Substitutions in an antibody against a Pseudomonas DUF4325 domain-containing protein

How does an antibody grip the end of a helix where long, positively charged side chains give way to alanines and a leucine, with acidic residues close by? That is the problem posed by this site on a DUF4325 domain-containing protein from Pseudomonas. Charged groups are costly to take out of water, and alanines offer little surface to hold.

The target sequence: MEAYTFRHTDLASRTLASRERSSLYKLLSDQDQVVIDLGDVASISESFADELFGVLVLEQGFDFVVNHVKIVNAADDVLRSIAIAMKRRRALAAA

The starting antibody variable domains: VH: QVQLQQSGPRLVRPSQTLSLTCAISGDSISTTDSIWSWIRQSPSRGLEWLGRTYYFSEWQNDYAVSVKSRITVNPDTSRNQFTLQLNSVTPEDTALYYCARISLLDDSGDGGLNWYWGQGTLVTVSS VL: QSALTQPASVSGSPGQSITISCTGTSSNIGRGDSVNWYQQHPDKAPKVLLYEVSKRPSGVSSRFSGSKSGNTASLTISGLQAEDQADYHCSSAANSNTRVFGGGTKLTVL

Here is the predicted structure of the unmutated complex.
Amino acid sequence: MEAYTFRHTDLASRTLASRERSSLYKLLSDQDQVVIDLGDVASISESFADELFGVLVLEQGFDFVVNHVKIVNAADDVLRSIAIAMKRRRALAAA
Amino acid sequence: QVQLQQSGPRLVRPSQTLSLTCAISGDSISTTDSIWSWIRQSPSRGLEWLGRTYYFSEWQNDYAVSVKSRITVNPDTSRNQFTLQLNSVTPEDTALYYCARISLLDDSGDGGLNWYWGQGTLVTVSS
Amino acid sequence: QSALTQPASVSGSPGQSITISCTGTSSNIGRGDSVNWYQQHPDKAPKVLLYEVSKRPSGVSSRFSGSKSGNTASLTISGLQAEDQADYHCSSAANSNTRVFGGGTKLTVL
């Protein structure tokens, strides 16, 4: 299984995030899990993390994302931003 | 500790706008870990979620389909409150209205959610 | 018509276990794990008993448990007590970032 990568070192655009989410949905339609390699990512904005990972949680549910989307090689601050975005949308879904 | 205090009229005439206020004490409405919601309850329809406002990078709103054309939920950061406006009311809008805060707990370790409710405001829509 | 179907009433004797069902569709309960249960005593605001199907907020007794299978969620109350006499509501996230409720179930403790 090949890892999915973004072709950017700085992830900041909601428009880019929305397109990448659509690509992840296509991969998830073909396979049970996707692996996202963030080794080349230096930074992620709150807006990008929300639009990609936050909205994925909102639409598919927290447990689905945790069990079907794996993140590898990410810096600690990038992981923290993703976790915050996911937690906020998880709260929204339960509200 | 967080408290929600509701205020607003108890009687509204048909075709007018229903306006309710939920004032927050013990925390800021600007916190990014909270969702600020309006829910109502009537004997005929039971509990009904109406809408919410929340700050995820910017203020955002979600509204129930049944009221989307008539509802506005606005934060007021200067007064630390949020409001419900429901336009063009009919007797079908008679209900007990609640405001609520749903927040992430970041202290106790399990990452759970907590709900804070206002006391409710009974609004009658009648001539 | 409520979007989620609950029995109008259930009853049980102290010490028994009872289960309240909440049935929806693939667009709400069947789509994800965003089912909440609420307890409401007369003249009080609802209190969240469970969220995300089976998670208990701090301070909620372990006598309350939740599950779901397909499009049906269930609340189980074990060791029934007089204080459990109340209305019980379910809700679920639904499409379009909305939340829908069941019609409520009145529990009577005999």
């Amino acid at each position: 299984m090949e890892a999915y990568t973004f072709r950017h070192t700085d992830l900041a655009s909601r428009t880019l995030a929305s397109r990448e989410r659509s690509s992840l949905y296509k991969l998830l339609s073909d396979q049970d899990q996707v692996v996202i390699d963030l080794g080349d990512v230096a930074s992620i904005s709150e807006s990008f993390a929300d639009e990609l990972f936050g909205v994925l949680v909102l639409e598919q549910g927290f447990d689905f994302v945790v069990n079907h989307v794996k993140i590898v090689n990410a810096a600690d601050d990038v992981l923290r931003s993703i976790a915050i975005a996911m937690k906020r949308r998880r709260a929204l879904a339960a509200a | 500790q967080v408290q929600l205090q509701q205020s607003g009229p108890r009687l509204v005439r048909p075709s007018q706008t229903l306006s309710l206020t939920c004032a927050i004490s013990g925390d800021s409405i600007s916190t990014t870990d909270s969702i600020w919601s309006w829910i109502r309850q009537s004997p005929s329809r039971g509990l009904e979620w109406l809408g919410r406002t929340y700050y995820f990078s910017e203020w955002q709103n979600d509204y129930a389909v049944s009221v989307k054309s008539r509802i506005t939920v606005n934060p007021d950061t200067s007064r630390n409150q949020f409001t419900l406006q429901l336009n063009s009311v009919t007797p079908e809008d008679t209900a007990l209205y609640y405001c609520a805060r749903i927040s992430l707990l970041d202290d106790s370790g399990d990452g759970g959610l907590n709900w804070y409710w206002g006391q409710g405001t009974l609004v009658t829509v009648s001539s | 018509q409520s979007a989620l179907t609950q029995p109008a009433s259930v009853s049980g004797s102290p010490g028994q276990s009872i289960t309240i069902s909440c049935t929806g569709t693939s667009s709400n309960i069947g789509r994800g794990d965003s089912v909440n249960w609420y307890q409401q005593h007369p003249d009080k605001a609802p209190k969240v008993l469970l969220y995300e199907v089976s998670k208990r907020p701090s301070g909620v007794s372990s006598r309350f448990s939740g599950s779901k299978s397909g499009n049906t969620a269930s609340l189980t109350i074990s060791g029934l007590q007089a204080e459990d006499q109340a209305d019980y509501h379910c809700s679920s996230a639904a499409n379009s970032n909305t939340r829908v409720f069941g019609g409520g179930t009145k529990l009577t403790v005999l």

All structures and effects on binding here come from a computer model's assessment of the interface, not from measurement. Residues are numbered sequentially along each chain, not by an antibody scheme. Each candidate is compared with the parent sequence, the best design so far, and its substitution is carried forward only if it ranks better.

1. Q: Heavy L113, in CDR-H3, rests against target A91. What does the larger, aromatic side chain of L113->F do? A: It is predicted to impair binding, and leucine stays. The model finds no reliable pose, so there are no new contacts to explain the result. The ring may be hard to accommodate in this starting interface.

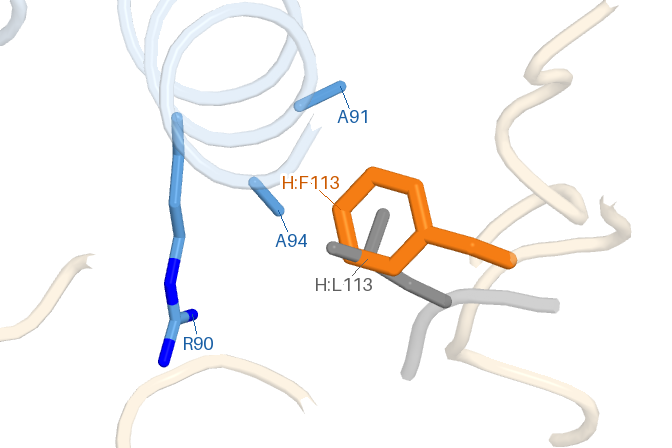
Heavy L113->F beside target R90, A91 and A94, with the old side chain gray, the new one orange and the target residues blue. Dashes in these pictures mark polar contacts in a single prediction; the text goes by what most predictions agree on, which may be fewer bonds.

2. Q: Light E52, in CDR-L2, lies against target R90 and forms a salt bridge with it. How does E52->D fare? A: The candidate ranks worse, and its placement on the target is uncertain. Aspartate keeps the charge but is one methylene shorter, which suggests that reach matters in pairing with this arginine.

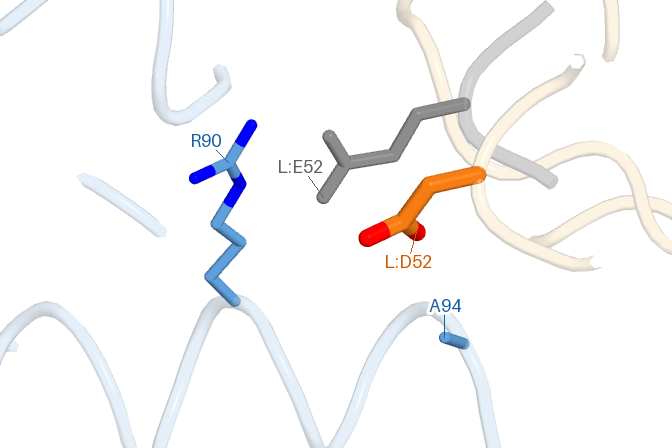
Light E52->D with target R90 and A94.

3. Q: Light R31, in CDR-L1, only grazes target E59. What follows when R31->G removes its side chain? A: The substitution is predicted to be neutral and is not kept. Glycine makes no lasting contact with the target, and so marginal a touch from arginine probably contributes little in this parent sequence.

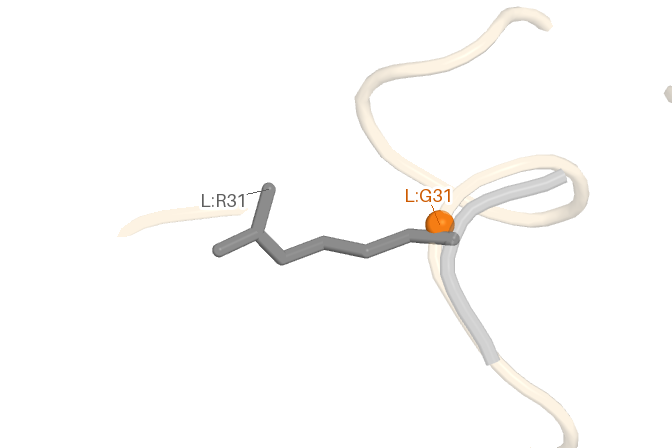
Light R31->G, with the old binder laid onto the new pose and no target residue near enough to draw.

4. Q: Heavy I102, in CDR-H3, touches A95, the target's terminal residue. What is the effect of I102->G? A: It is predicted to be deleterious. No dependable pose emerges, but glycine plausibly leaves a hollow beside the alanine and makes the base of the loop more flexible.

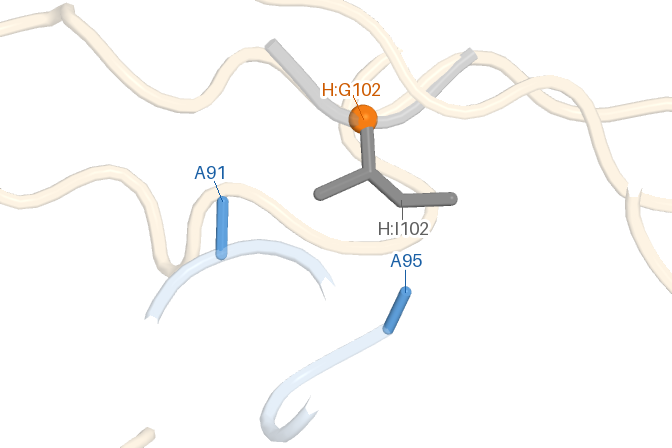
Heavy I102->G laid onto the parent sequence's pose, near target A91 and A95.

5. Q: Light S34, in CDR-L1, sits against target A93. What happens with S34->F? A: This substitution is predicted to improve binding and enters the parent sequence. The ring keeps the contact with target A93 and also reaches L58 and G61, spanning two stretches of the target. Fuller occupation of this space may be the benefit, although one comparison cannot show that it takes a ring.

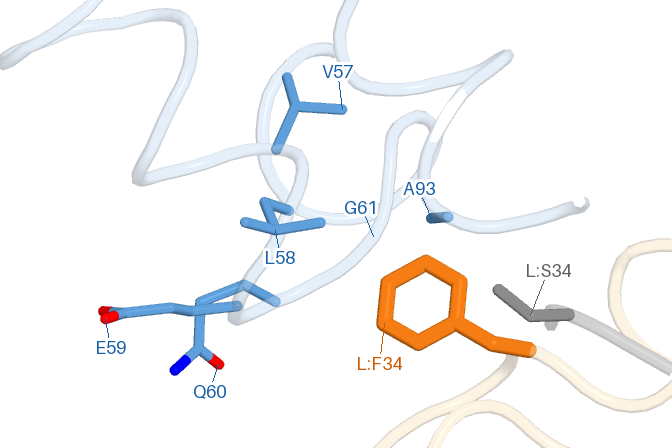
Light S34->F among target V57, L58, E59, Q60, G61 and A93.

6. Q: Light F34 now meets target L58, G61 and A93. Where does the smaller, polar side chain of F34->N rank? A: It ranks about the same, so phenylalanine remains. Asparagine touches only target A93, as serine does, so the contacts do not explain the tie. Perhaps a side chain somewhat larger than serine is enough, whether aromatic or polar.

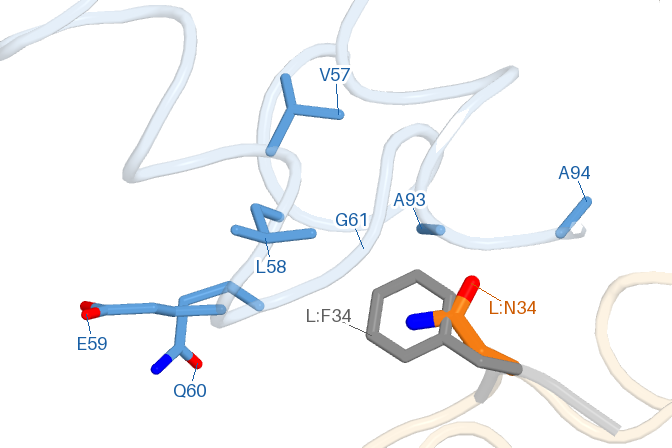
Light F34->N with target V57 through G61, A93 and A94.

7. Q: Heavy L113 still contacts target A91. What does L113->F do in the present parent sequence? A: This time it ranks better and is adopted. The ring lies across target R90, A91 and A94, a surface where alanine methyl groups and the arginine's hydrocarbon stem probably suit a broad, nonpolar partner. Elsewhere, light A93 gains contact with target A93, and light N97 hydrogen-bonds to target R89. Hydrogen bonds from heavy T32 to target R88 and from heavy W49 to the target A95 backbone disappear, as does the packing of heavy W115 against target A94. Only light F34 distinguishes this candidate from the first, so the predicted effect of a heavy-chain substitution depends here on the light chain.

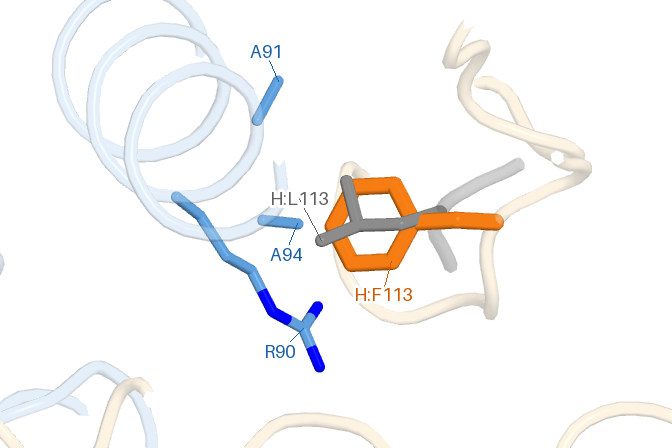
Heavy L113->F alongside target R90, A91 and A94.

8. Q: Heavy F56, in CDR-H2, leans on target R88. How does the aliphatic replacement F56->L compare? A: It is predicted to impair binding. Leucine still touches target R88, but the hydrogen bond between light N97 and target R89 is lost. An aromatic face may be the better partner for arginine, since it can attract the positive charge as well as provide packing.

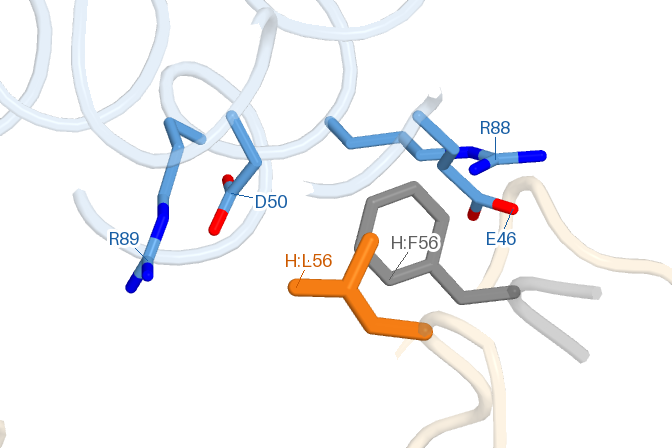
Heavy F56->L with target E46, D50, R88 and R89.

9. Q: Heavy F113 covers target R90, A91 and A94. What comes of F113->N? A: The candidate ranks far worse, and the model cannot place it with confidence. A small amide probably covers this patch poorly and gives up favorable interactions with water for little return. The same exchange is predicted to be neutral at light position 34, so the two phenylalanines appear to do different jobs.

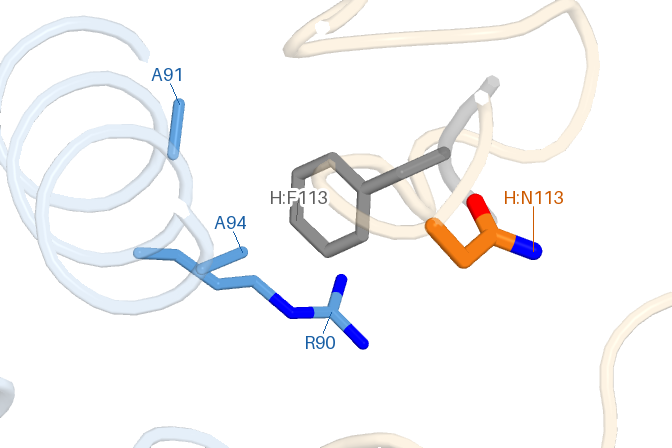
Heavy F113->N laid onto the parent sequence's pose, beside target R90, A91 and A94.

10. Q: Light G32, in CDR-L1, shares a backbone-to-backbone hydrogen bond with target E59. What happens when G32->R puts a positive side chain near that glutamate? A: The substitution is predicted to be strongly deleterious, with no trustworthy pose. The close backbone approach may depend on glycine's small size or unusual backbone freedom, which a possible charge pair would not replace.

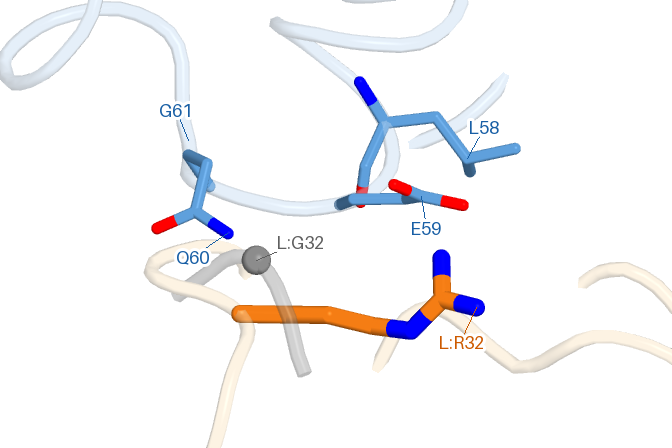
Light G32->R laid onto the parent sequence's pose, near target L58, E59, Q60 and G61.

11. Q: Heavy Y54, in CDR-H2, presses against target L92. How does Y54->T, another side chain bearing a hydroxyl, perform? A: It ranks far worse, and its bound arrangement is uncertain. Tyrosine's broad ring probably shields the leucine in a way that short, branched threonine cannot.

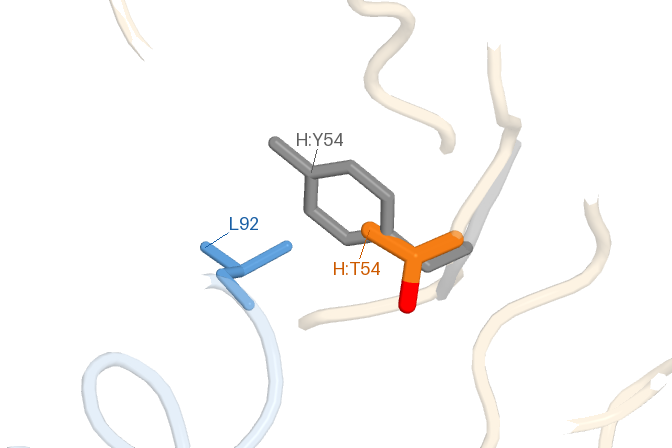
Heavy Y54->T next to target L92.

12. Q: Light D33, in CDR-L1, has no persistent contact with the target. What does D33->N change? A: It is predicted to be beneficial and joins the parent sequence. Asparagine merely brushes target Q60, too little to explain the gain. Removing a negative charge near target E59 may ease repulsion, or the amide may favor a useful loop shape.

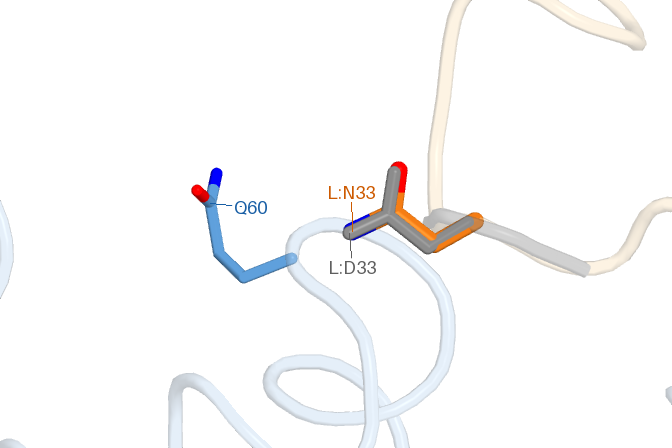
Light D33->N next to target Q60.

13. Q: Heavy L104, in CDR-H3, lies along target K87. What is the result of L104->F? A: Predicted binding is essentially unchanged, and leucine is retained. The ring touches target K87 and A91, and heavy G111 gains a backbone hydrogen bond with target R90. These added contacts bring no evident advantage.

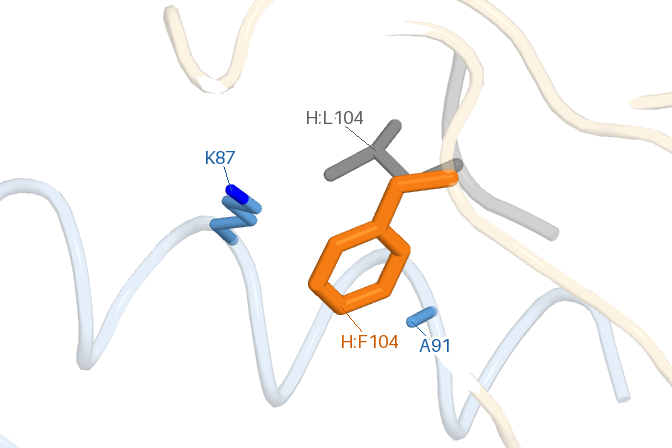
Heavy L104->F with target K87 and A91.

14. Q: Starting again from heavy L104 against target K87, what does the positive charge of L104->R do? A: It is predicted to be neutral, leaving the parent sequence as it is. Arginine packs against target K87 despite their like charges, and heavy D107 gains a backbone hydrogen bond with that lysine. Since leucine, phenylalanine and arginine rank alike, this position may need only some hydrocarbon contact, with water screening the charges.

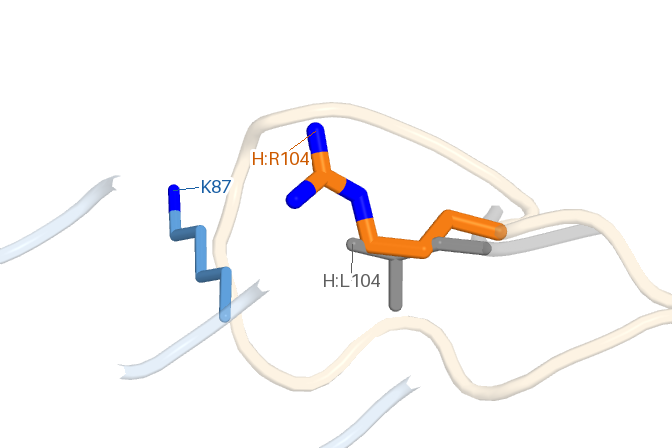
Heavy L104->R beside target K87.

15. Q: Heavy F113 contacts target R90, A91 and A94. How does the long, flexible side chain of F113->K fare? A: It is predicted to impair binding severely, and no convincing pose is found. Lysine would bring a positive charge near target R90 while removing the flat surface over the alanines. Together with the asparagine result, this suggests a need for nonpolar bulk.

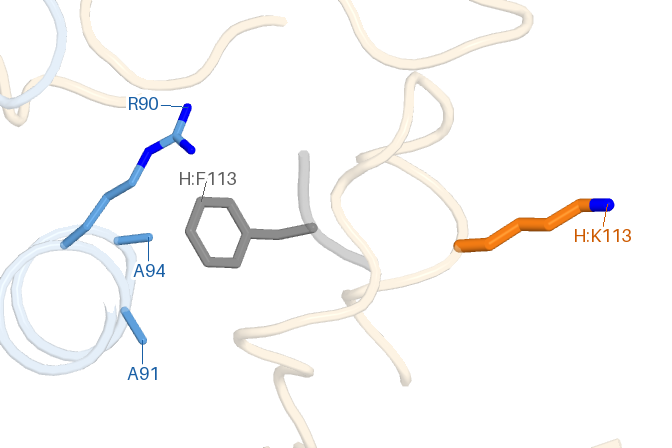
Heavy F113->K laid onto the parent sequence's pose, with target R90, A91 and A94.

16. Q: Heavy I102 now touches target A94 and A95. What follows when I102->V removes one carbon? A: The candidate ranks better and becomes the parent sequence. Valine keeps both contacts, while light R31 settles against target E59. A modest trim may let the helix end seat more comfortably while preserving the packing that glycine cannot supply.

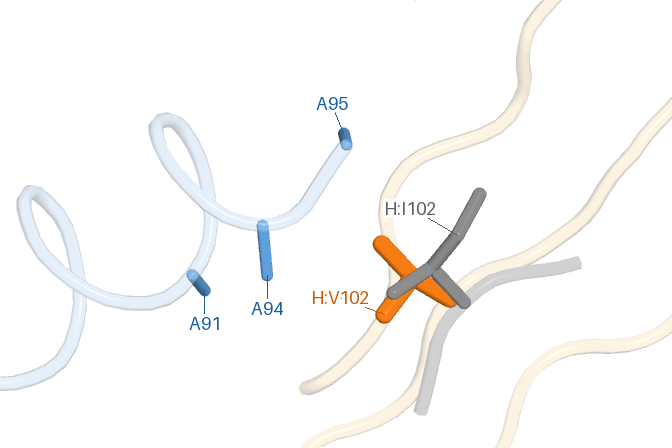
Heavy I102->V among target A91, A94 and A95.

17. Q: Heavy I35, in CDR-H1, meets target A91, L92 and A95. What does the same trim, I35->V, do here? A: It is predicted to be deleterious. Valine touches the same residues, but heavy L104 loses its packing with target K87, and light R31 its packing with target E59, while heavy D107 gains a backbone hydrogen bond with target K87. Isoleucine's extra carbon may help position the helix for contacts elsewhere.

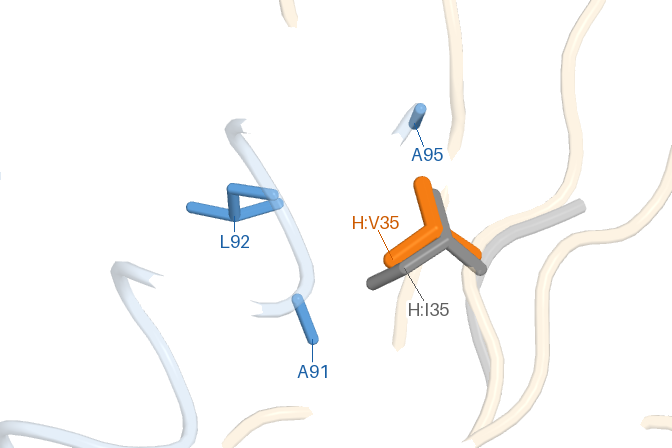
Heavy I35->V with target A91, L92 and A95.

18. Q: Light F34 now lies against target V57, L58, G61 and A93. Where does F34->G rank? A: Far worse, and the model settles on no reliable pose. Given the earlier tolerance of asparagine, the likely cause is the absence of any side chain, which could open a gap and loosen CDR-L1, though the parent sequence has also changed since that comparison.

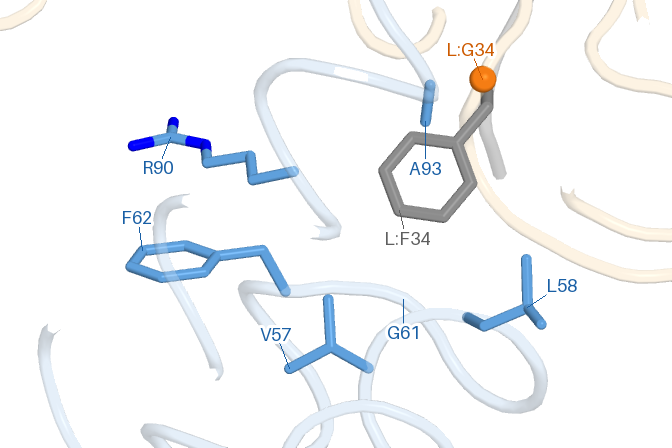
Light F34->G laid onto the parent sequence's pose, near target V57, L58, G61, F62, R90 and A93.

The best design is candidate 16, which carries heavy I102->V and L113->F with light D33->N and S34->F. It ranks far better than the start, and its interface is predicted with confidence.

Its sequence: VH: QVQLQQSGPRLVRPSQTLSLTCAISGDSISTTDSIWSWIRQSPSRGLEWLGRTYYFSEWQNDYAVSVKSRITVNPDTSRNQFTLQLNSVTPEDTALYYCARVSLLDDSGDGGFNWYWGQGTLVTVSS VL: QSALTQPASVSGSPGQSITISCTGTSSNIGRGNFVNWYQQHPDKAPKVLLYEVSKRPSGVSSRFSGSKSGNTASLTISGLQAEDQADYHCSSAANSNTRVFGGGTKLTVL

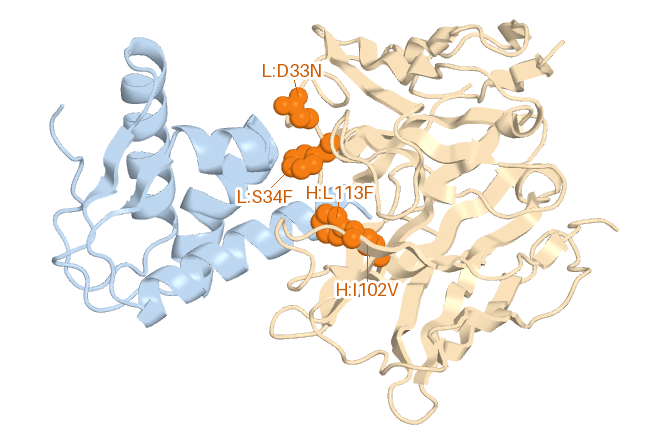
The whole final complex, with the target pale blue, the binder pale orange and side chains that differ from the start shown as orange spheres.

What, then, does this target want? The predictions favor a fitted nonpolar cradle around its terminal helix. Heavy F113 covers target R90, A91 and A94, and is preferred to leucine once light F34 is present. Aromatic rings at heavy 54 and 56 meet target L92 and R88. Branched side chains hold the helix tip, with isoleucine favored at heavy 35 and valine at heavy 102. Light 34 suits phenylalanine, with asparagine comparable where tested, while heavy 104 accepts varied chemistry.

Around that cradle, the predictions favor glutamate at light 52 to reach target R90, glycine at light 32 beside the target E59 backbone, and asparagine over aspartate at light 33. The final model also has heavy R52, heavy W115, light N36 and light R99 hydrogen-bonding to the backbone of the helix end, although no candidate tests them. The changes to avoid, by these predictions, are polar or positive side chains at heavy 113, glycine at heavy 102 or light 34, arginine at light 32, shortening heavy I35 or light E52, and loss of the ring at heavy 54 or 56.